# Substitutions in a minibinder against RNA 2',3'-cyclic phosphodiesterase

Target, RNA 2',3'-cyclic phosphodiesterase from Bacillaceae: MNRRSHYFFALELPKECKRELNDWAGRAGDVYAFKSWVHPEDYHITLAFLGAAEQDKLKIALKLIEQKIAQYQPFLIEINGLGTFGQKDSPRILWADSEKSTMMQTVREMVYNACLEAGFELDTKPFVPHITLARRSKNKIEPGSITEWGSGLPRIEPCEIKNVVLYRTDTEKQPKYEPIVRFAIGK

Starting minibinder, 69 residues: MLSDDELFELIWSAYKAAVRAQRSKNGPKNPEVREEIQGIVDILEEEGSGHYDDILDYLYQFLYSAEEQ

The site comprised target strands bearing H6, F49, F85, R92 and R135, together with neighboring loops. Binder helix 3 lay across the strands, helix 1 ran from target R4 and A52 to the E121–K125 loop, and helix 2 reached target R92 and R136.

All structures and binding effects were computed rather than measured, and may be mistaken. Each step modified the template, meaning the best design up to that point.

## 1. D54→A

Binder D54, in helix 3, hydrogen-bonded to target H6 and T169 and lay against H6 and F49. D54→A yielded a binder predicted to grip the target about as firmly as the template. Alanine kept only the F49 contact, so the polar bonds seemed to offer little net benefit in this setting. The substitution was not retained.

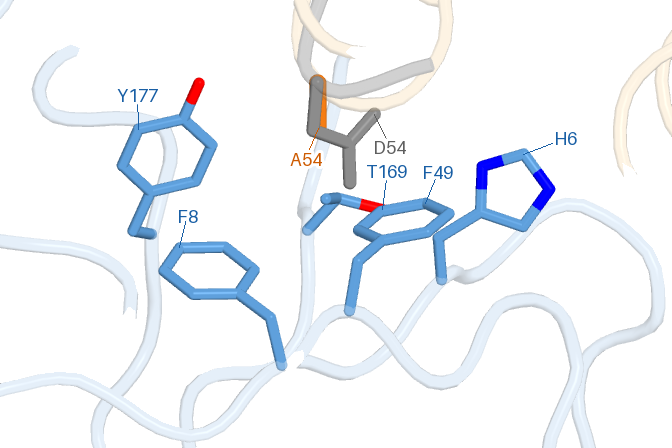
D54→A near target H6, F49 and T169, with the old side chain gray, the new one orange and target residues blue. Each close-up shows one of several predicted models, with close polar atoms joined by dashes; the text follows the consensus of the predictions, so the two can differ.

## 2. Q22→S/R23→Y/Y58→F

Binder Q22 (helix 1) and Y58 (helix 3) touched target D123, while binder R23 (helix 1) hydrogen-bonded to the target L122 backbone. Versus the template, the variant was predicted to bind better, and it became the new template.

S22 added hydrogen bonds to target T124, involving both side chains and backbones. Y23 kept the L122 bond and leaned on T124, while F58 added contact with target F49. Closer pairing with the loop plausibly helped, although no substitution was tested alone.

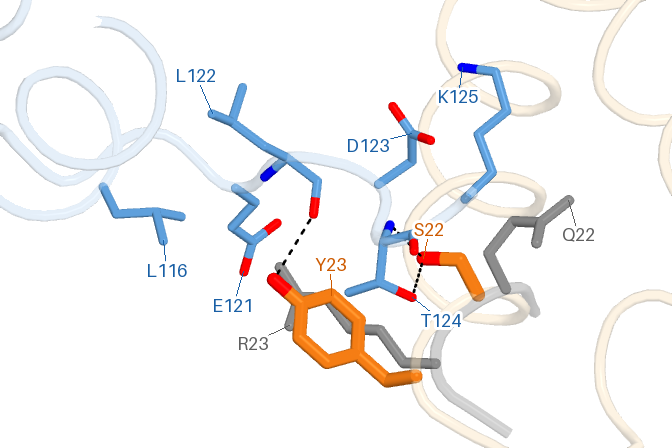
Q22→S and R23→Y beside target L122, D123 and T124.

## 3. D42→S

Binder D42, in helix 2, had no persistent target contact. When D42→S was modeled, the stability of the complex was essentially unaffected. Serine also stayed clear of the target, which likely explained the result, though a salt bridge appeared between binder D5 and target R4. The template was kept.

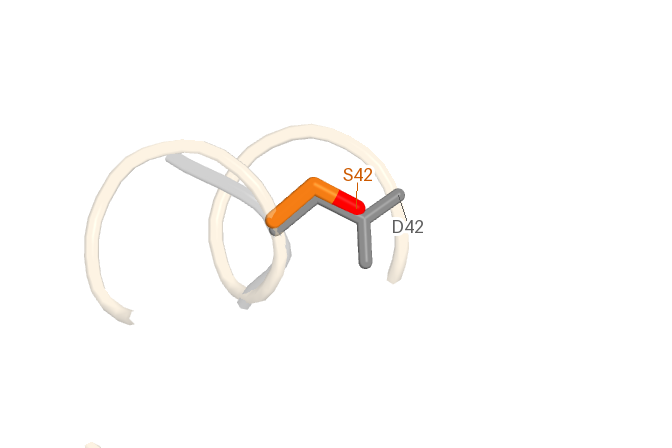
D42→S, with no target residue near enough to be drawn.

## 4. S65→L

Binder S65, late in helix 3, only grazed target K125. Introducing S65→L was predicted to leave binding much as it was. Leucine reached target F85, but this hydrophobic contact was perhaps too peripheral to matter, and S65 stayed.

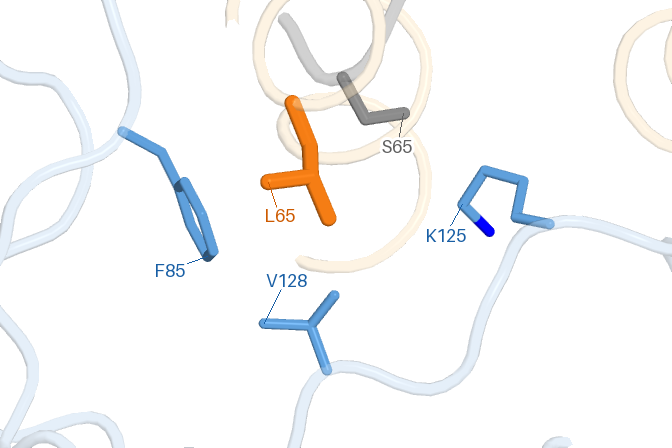
S65→L near target F85, K125 and V128.

## 5. F58→L

Binder F58, in helix 3, rested against target F49 and D123. In the model, the F58→L variant seemed to bind about as strongly as the template and was not adopted.

Leucine kept only the F49 contact, and the binder shifted. Its D4 and D5 engaged target R3 and R4, while its W12 and Y15 left target G51 and F49, respectively. These gains and losses may have canceled.

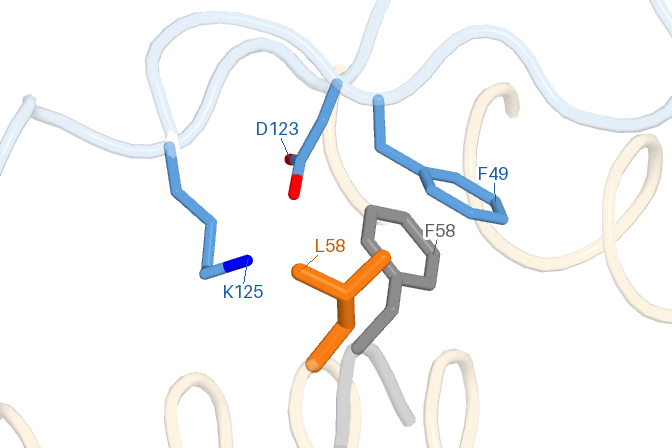
F58→L near target F49, D123 and K125.

## 6. E45→Q

Binder E45, in helix 2, formed a salt bridge with target R92 and met target R136 through packing and a backbone hydrogen bond. E45→Q yielded a binder expected to grip less firmly than the template, so E45 stayed. Glutamine preserved the R136 contacts but replaced the salt bridge with a hydrogen bond and packing. Because the two side chains are similar in shape, the lost charge was the likely cause.

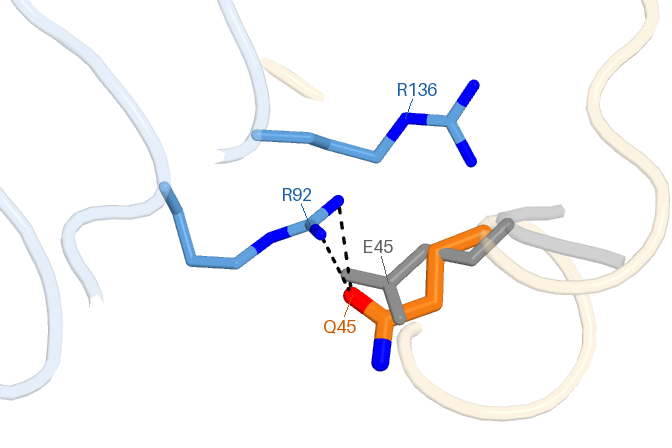
E45→Q beside target R92 and R136.

## 7. E45→Q/D54→V/I55→K

Binder E45 paired with target R92. In helix 3, D54 and I55 both contacted target H6 and F49, and D54 hydrogen-bonded to H6 and T169. Versus the template, the variant was predicted to bind far worse and was discarded.

It could not be placed reliably on the target, so its contacts were unknown. Removing two acids and adding a lysine may have been a poor match for this arginine-rich site.

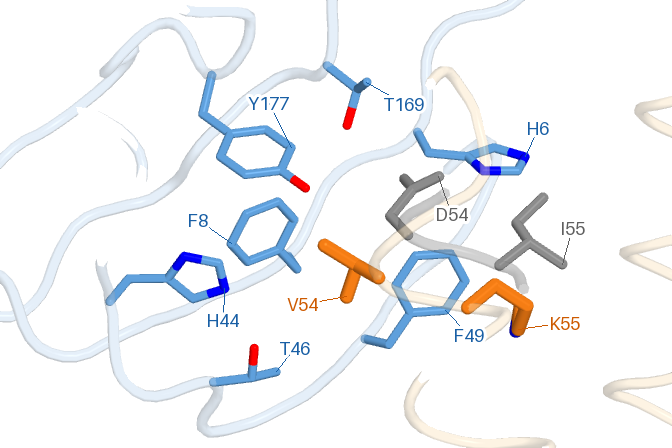
D54→V and I55→K with target H6, F49 and T169.

## 8. I55→Y

Binder I55, in helix 3, sat against target H6 and F49. When I55→Y was modeled, the complex was stabilized, and the variant became the template.

Tyrosine kept both contacts, extended to target G51 and hydrogen-bonded to the target A52 backbone. A long aromatic side chain with a polar tip apparently suited this spot. Binder D54 also gained target Y177 as a partner, although binder W12, Y15 and G50 lost some interactions.

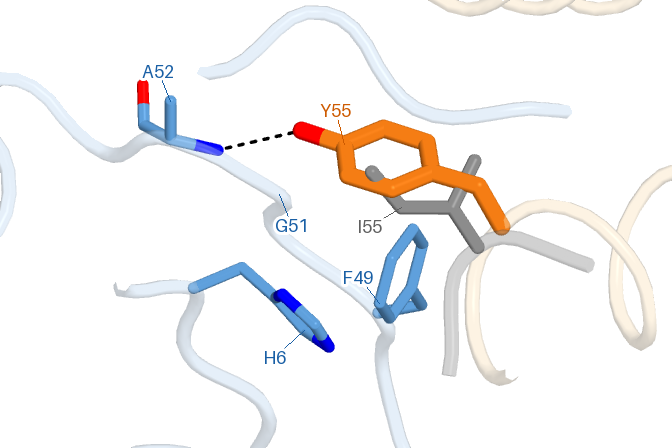
I55→Y near target H6, F49, G51 and A52.

## 9. F8→M/K16→P

In helix 1, binder F8 touched target R3, and binder K16 formed a salt bridge with target E121. Introducing F8→M/K16→P sharply lowered predicted binding, and the template stood.

M8 only brushed target H6, P16 made no lasting contact, and the binder shifted, loosening V19 and S22 from the target loop. Proline lacks a backbone NH and may have distorted the helix, but its effect was not isolated.

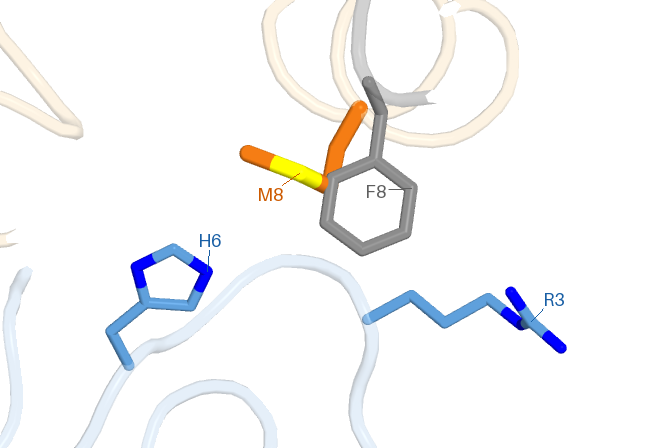
F8→M near target R3 and H6.

## 10. H51→K

Binder H51, at the start of helix 3, touched and hydrogen-bonded to target T171. The modeled H51→K variant appeared to bind more strongly than the template and replaced it.

Lysine still touched T171 but lost the hydrogen bond. Elsewhere, binder W12 settled onto target G51 and A52, and binder Y15 regained its bond to the target F49 backbone. The local contacts did not explain the gain, though attraction to nearby target E172 was a possibility.

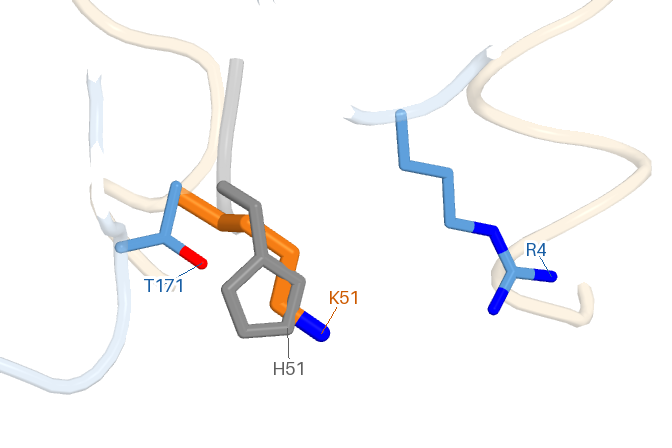
H51→K near target R4 and T171.

## 11. Y15→R/V19→F/Y55→N

In helix 1, binder Y15 held target F49, and V19 lay along target E121–D123. In helix 3, Y55 spanned target H6, F49, G51 and A52. The substitutions yielded a binder predicted to grip far less firmly than the template, and none was kept.

R15 bonded instead to the backbones of target L50 and E121, F19 touched only E121, and N55 kept H6 and F49 but lost G51 and A52. Removing two aromatic rings around F49 was a plausible cause, though the bulkier F19 could also have contributed.

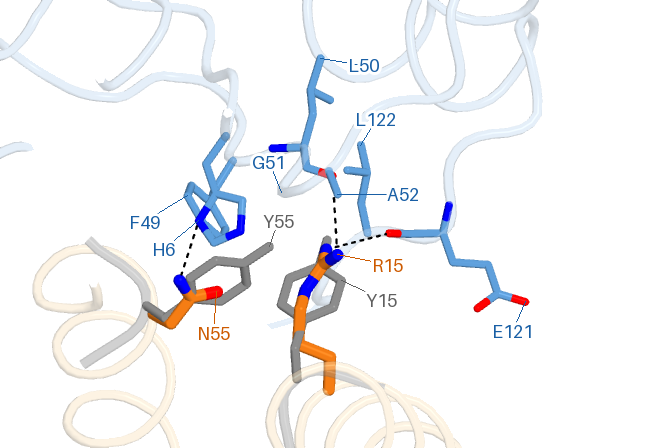
Y15→R and Y55→N among target H6, F49, L50 and E121.

## 12. Y15→F/D57→E/E68→D

Binder Y15 hydrogen-bonded to the target F49 backbone, D57 (helix 3) engaged target I93 and R135, and E68, in the terminal loop, skimmed target F85. Versus the template, computed binding was far worse, and the variant was dropped.

F15 had no stable contact and the binder moved, whereas E57 kept the R135 salt bridge and D68 remained marginal. This suggested that the Y15 hydroxyl anchored helix 1, without excluding a cost from the longer E57.

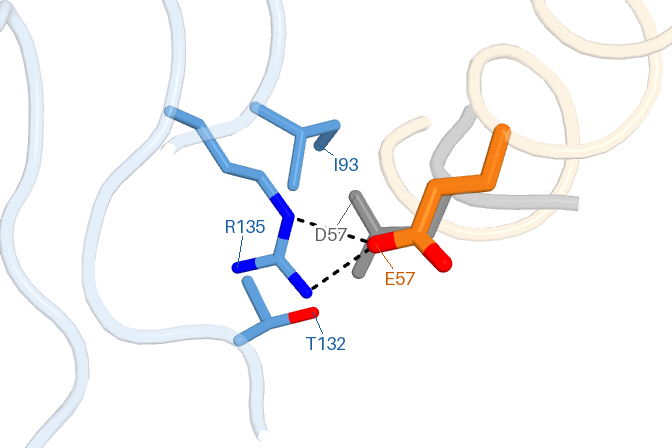
D57→E near target I93, T132 and R135.

## 13. W12→E/P28→N

Binder W12, in helix 1, covered target G51 and A52, while binder P28, in a loop, made no consistent contact. When W12→E/P28→N was modeled, the complex was stabilized, and both substitutions entered the template.

E12 touched target A52 and hydrogen-bonded to its backbone. Binder F8 and Y15 gained contacts with target A52 and L50, respectively, although binder D4 approached the like-charged target E172. The A52 backbone may have favored a polar partner, but a contribution from N28 could not be excluded.

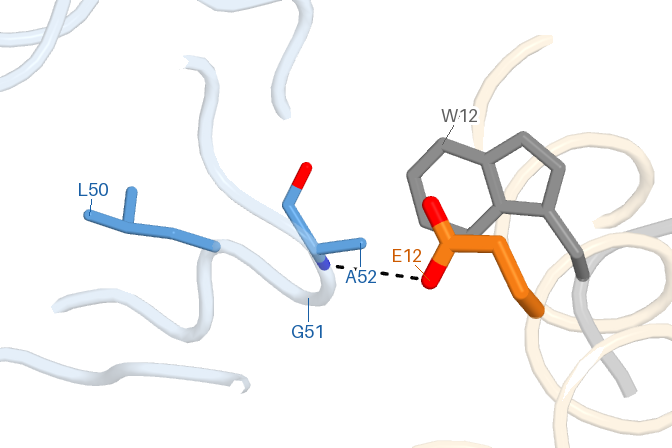
W12→E beside target L50, G51 and A52.

## 14. D54→A

Binder D54 now hydrogen-bonded to target H6 and T169 and nestled against F49, T169 and Y177. Introducing D54→A greatly lowered predicted binding, so aspartate stayed.

Alanine touched only Y177. Binder D53 also lost its salt bridge to target R135, and binder Y52 left target H6. The same substitution had been neutral in step 1, suggesting that the remodeled interface had come to depend on D54.

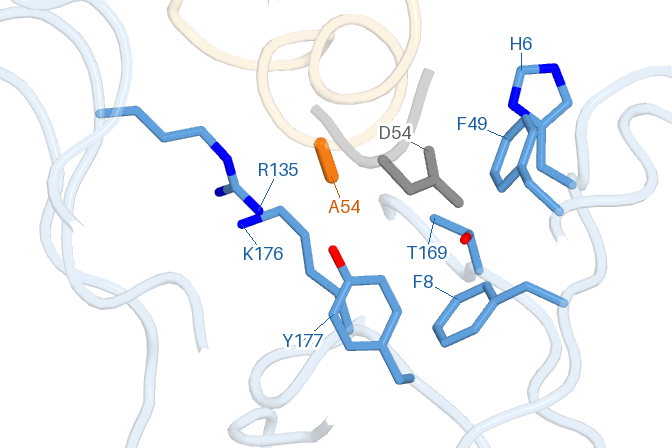
D54→A among target H6, F49, T169 and Y177.

## 15. S22→N/D54→H

Binder S22 met target D123 and T124, while binder D54 bonded to target H6 and T169. In the model, the S22→N/D54→H variant seemed to bind far less strongly than the template and was rejected.

N22 hydrogen-bonded to D123 but kept only part of the T124 pairing. H54 reached target F8, H44 and T46 while losing H6 and T169. These new contacts apparently did not replace those of the smaller residues, although the two effects could not be separated.

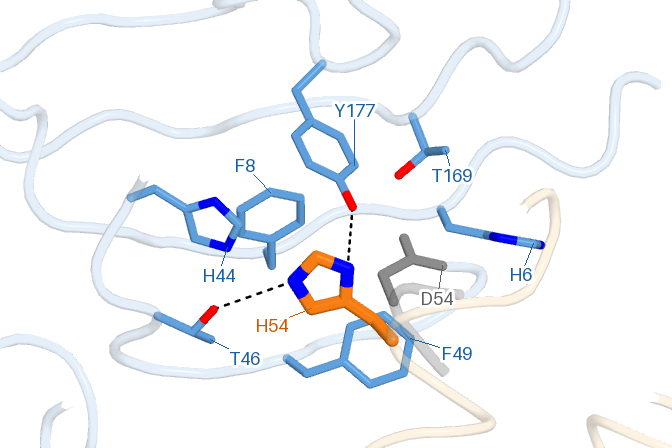
D54→H among target H6, F8, H44, T46, T169 and Y177.

## The final design and the target's preferences

The best design overall came from step 13: MLSDDELFELIESAYKAAVRASYSKNGNKNPEVREEIQGIVDILEEEGSGKYDDYLDFLYQFLYSAEEQ

It carried W12→E/Q22→S/R23→Y/P28→N/H51→K/I55→Y/Y58→F and was predicted to bind far better than the starting design, with a confidently modeled interface.

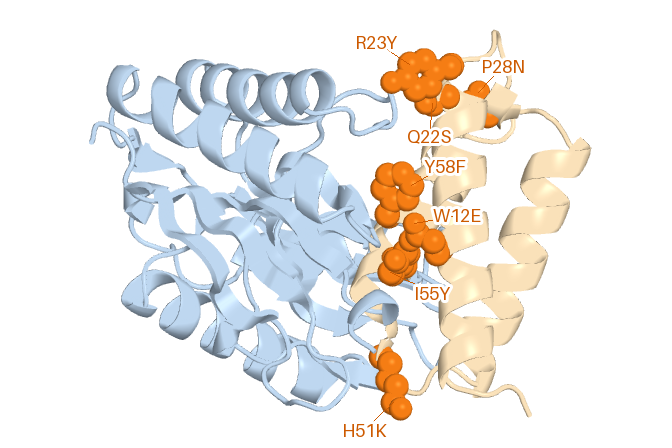
The final complex, with the target pale blue, the binder pale orange and side chains that differ from the start as orange spheres.

The predictions favored aromatic binder residues around target F49, especially tyrosines at 15 and 55, which combined packing with hydrogen bonds to the target backbone. Position 58 tolerated phenylalanine or leucine. Along the target E121–T124 loop, the favored binder set was a compact V19, a small polar S22 and an aromatic Y23. Lysine was preferred at 51, where it ultimately formed a salt bridge with target E172, and glutamate at 12 was favored when introduced together with N28.

Acidic residues carried much of the remaining modeled interface. Binder E45 paired with target R92, binder D53 and D57 with target R135, and binder D54 with target H6 and T169. Substitutions at binder positions 42 and 65 made little difference. The predictions argued against neutralizing E45 or replacing D54 in the later interface and, on the evidence of combined substitutions only, against proline within helix 1, loss of Y15, or lysine or asparagine at 55.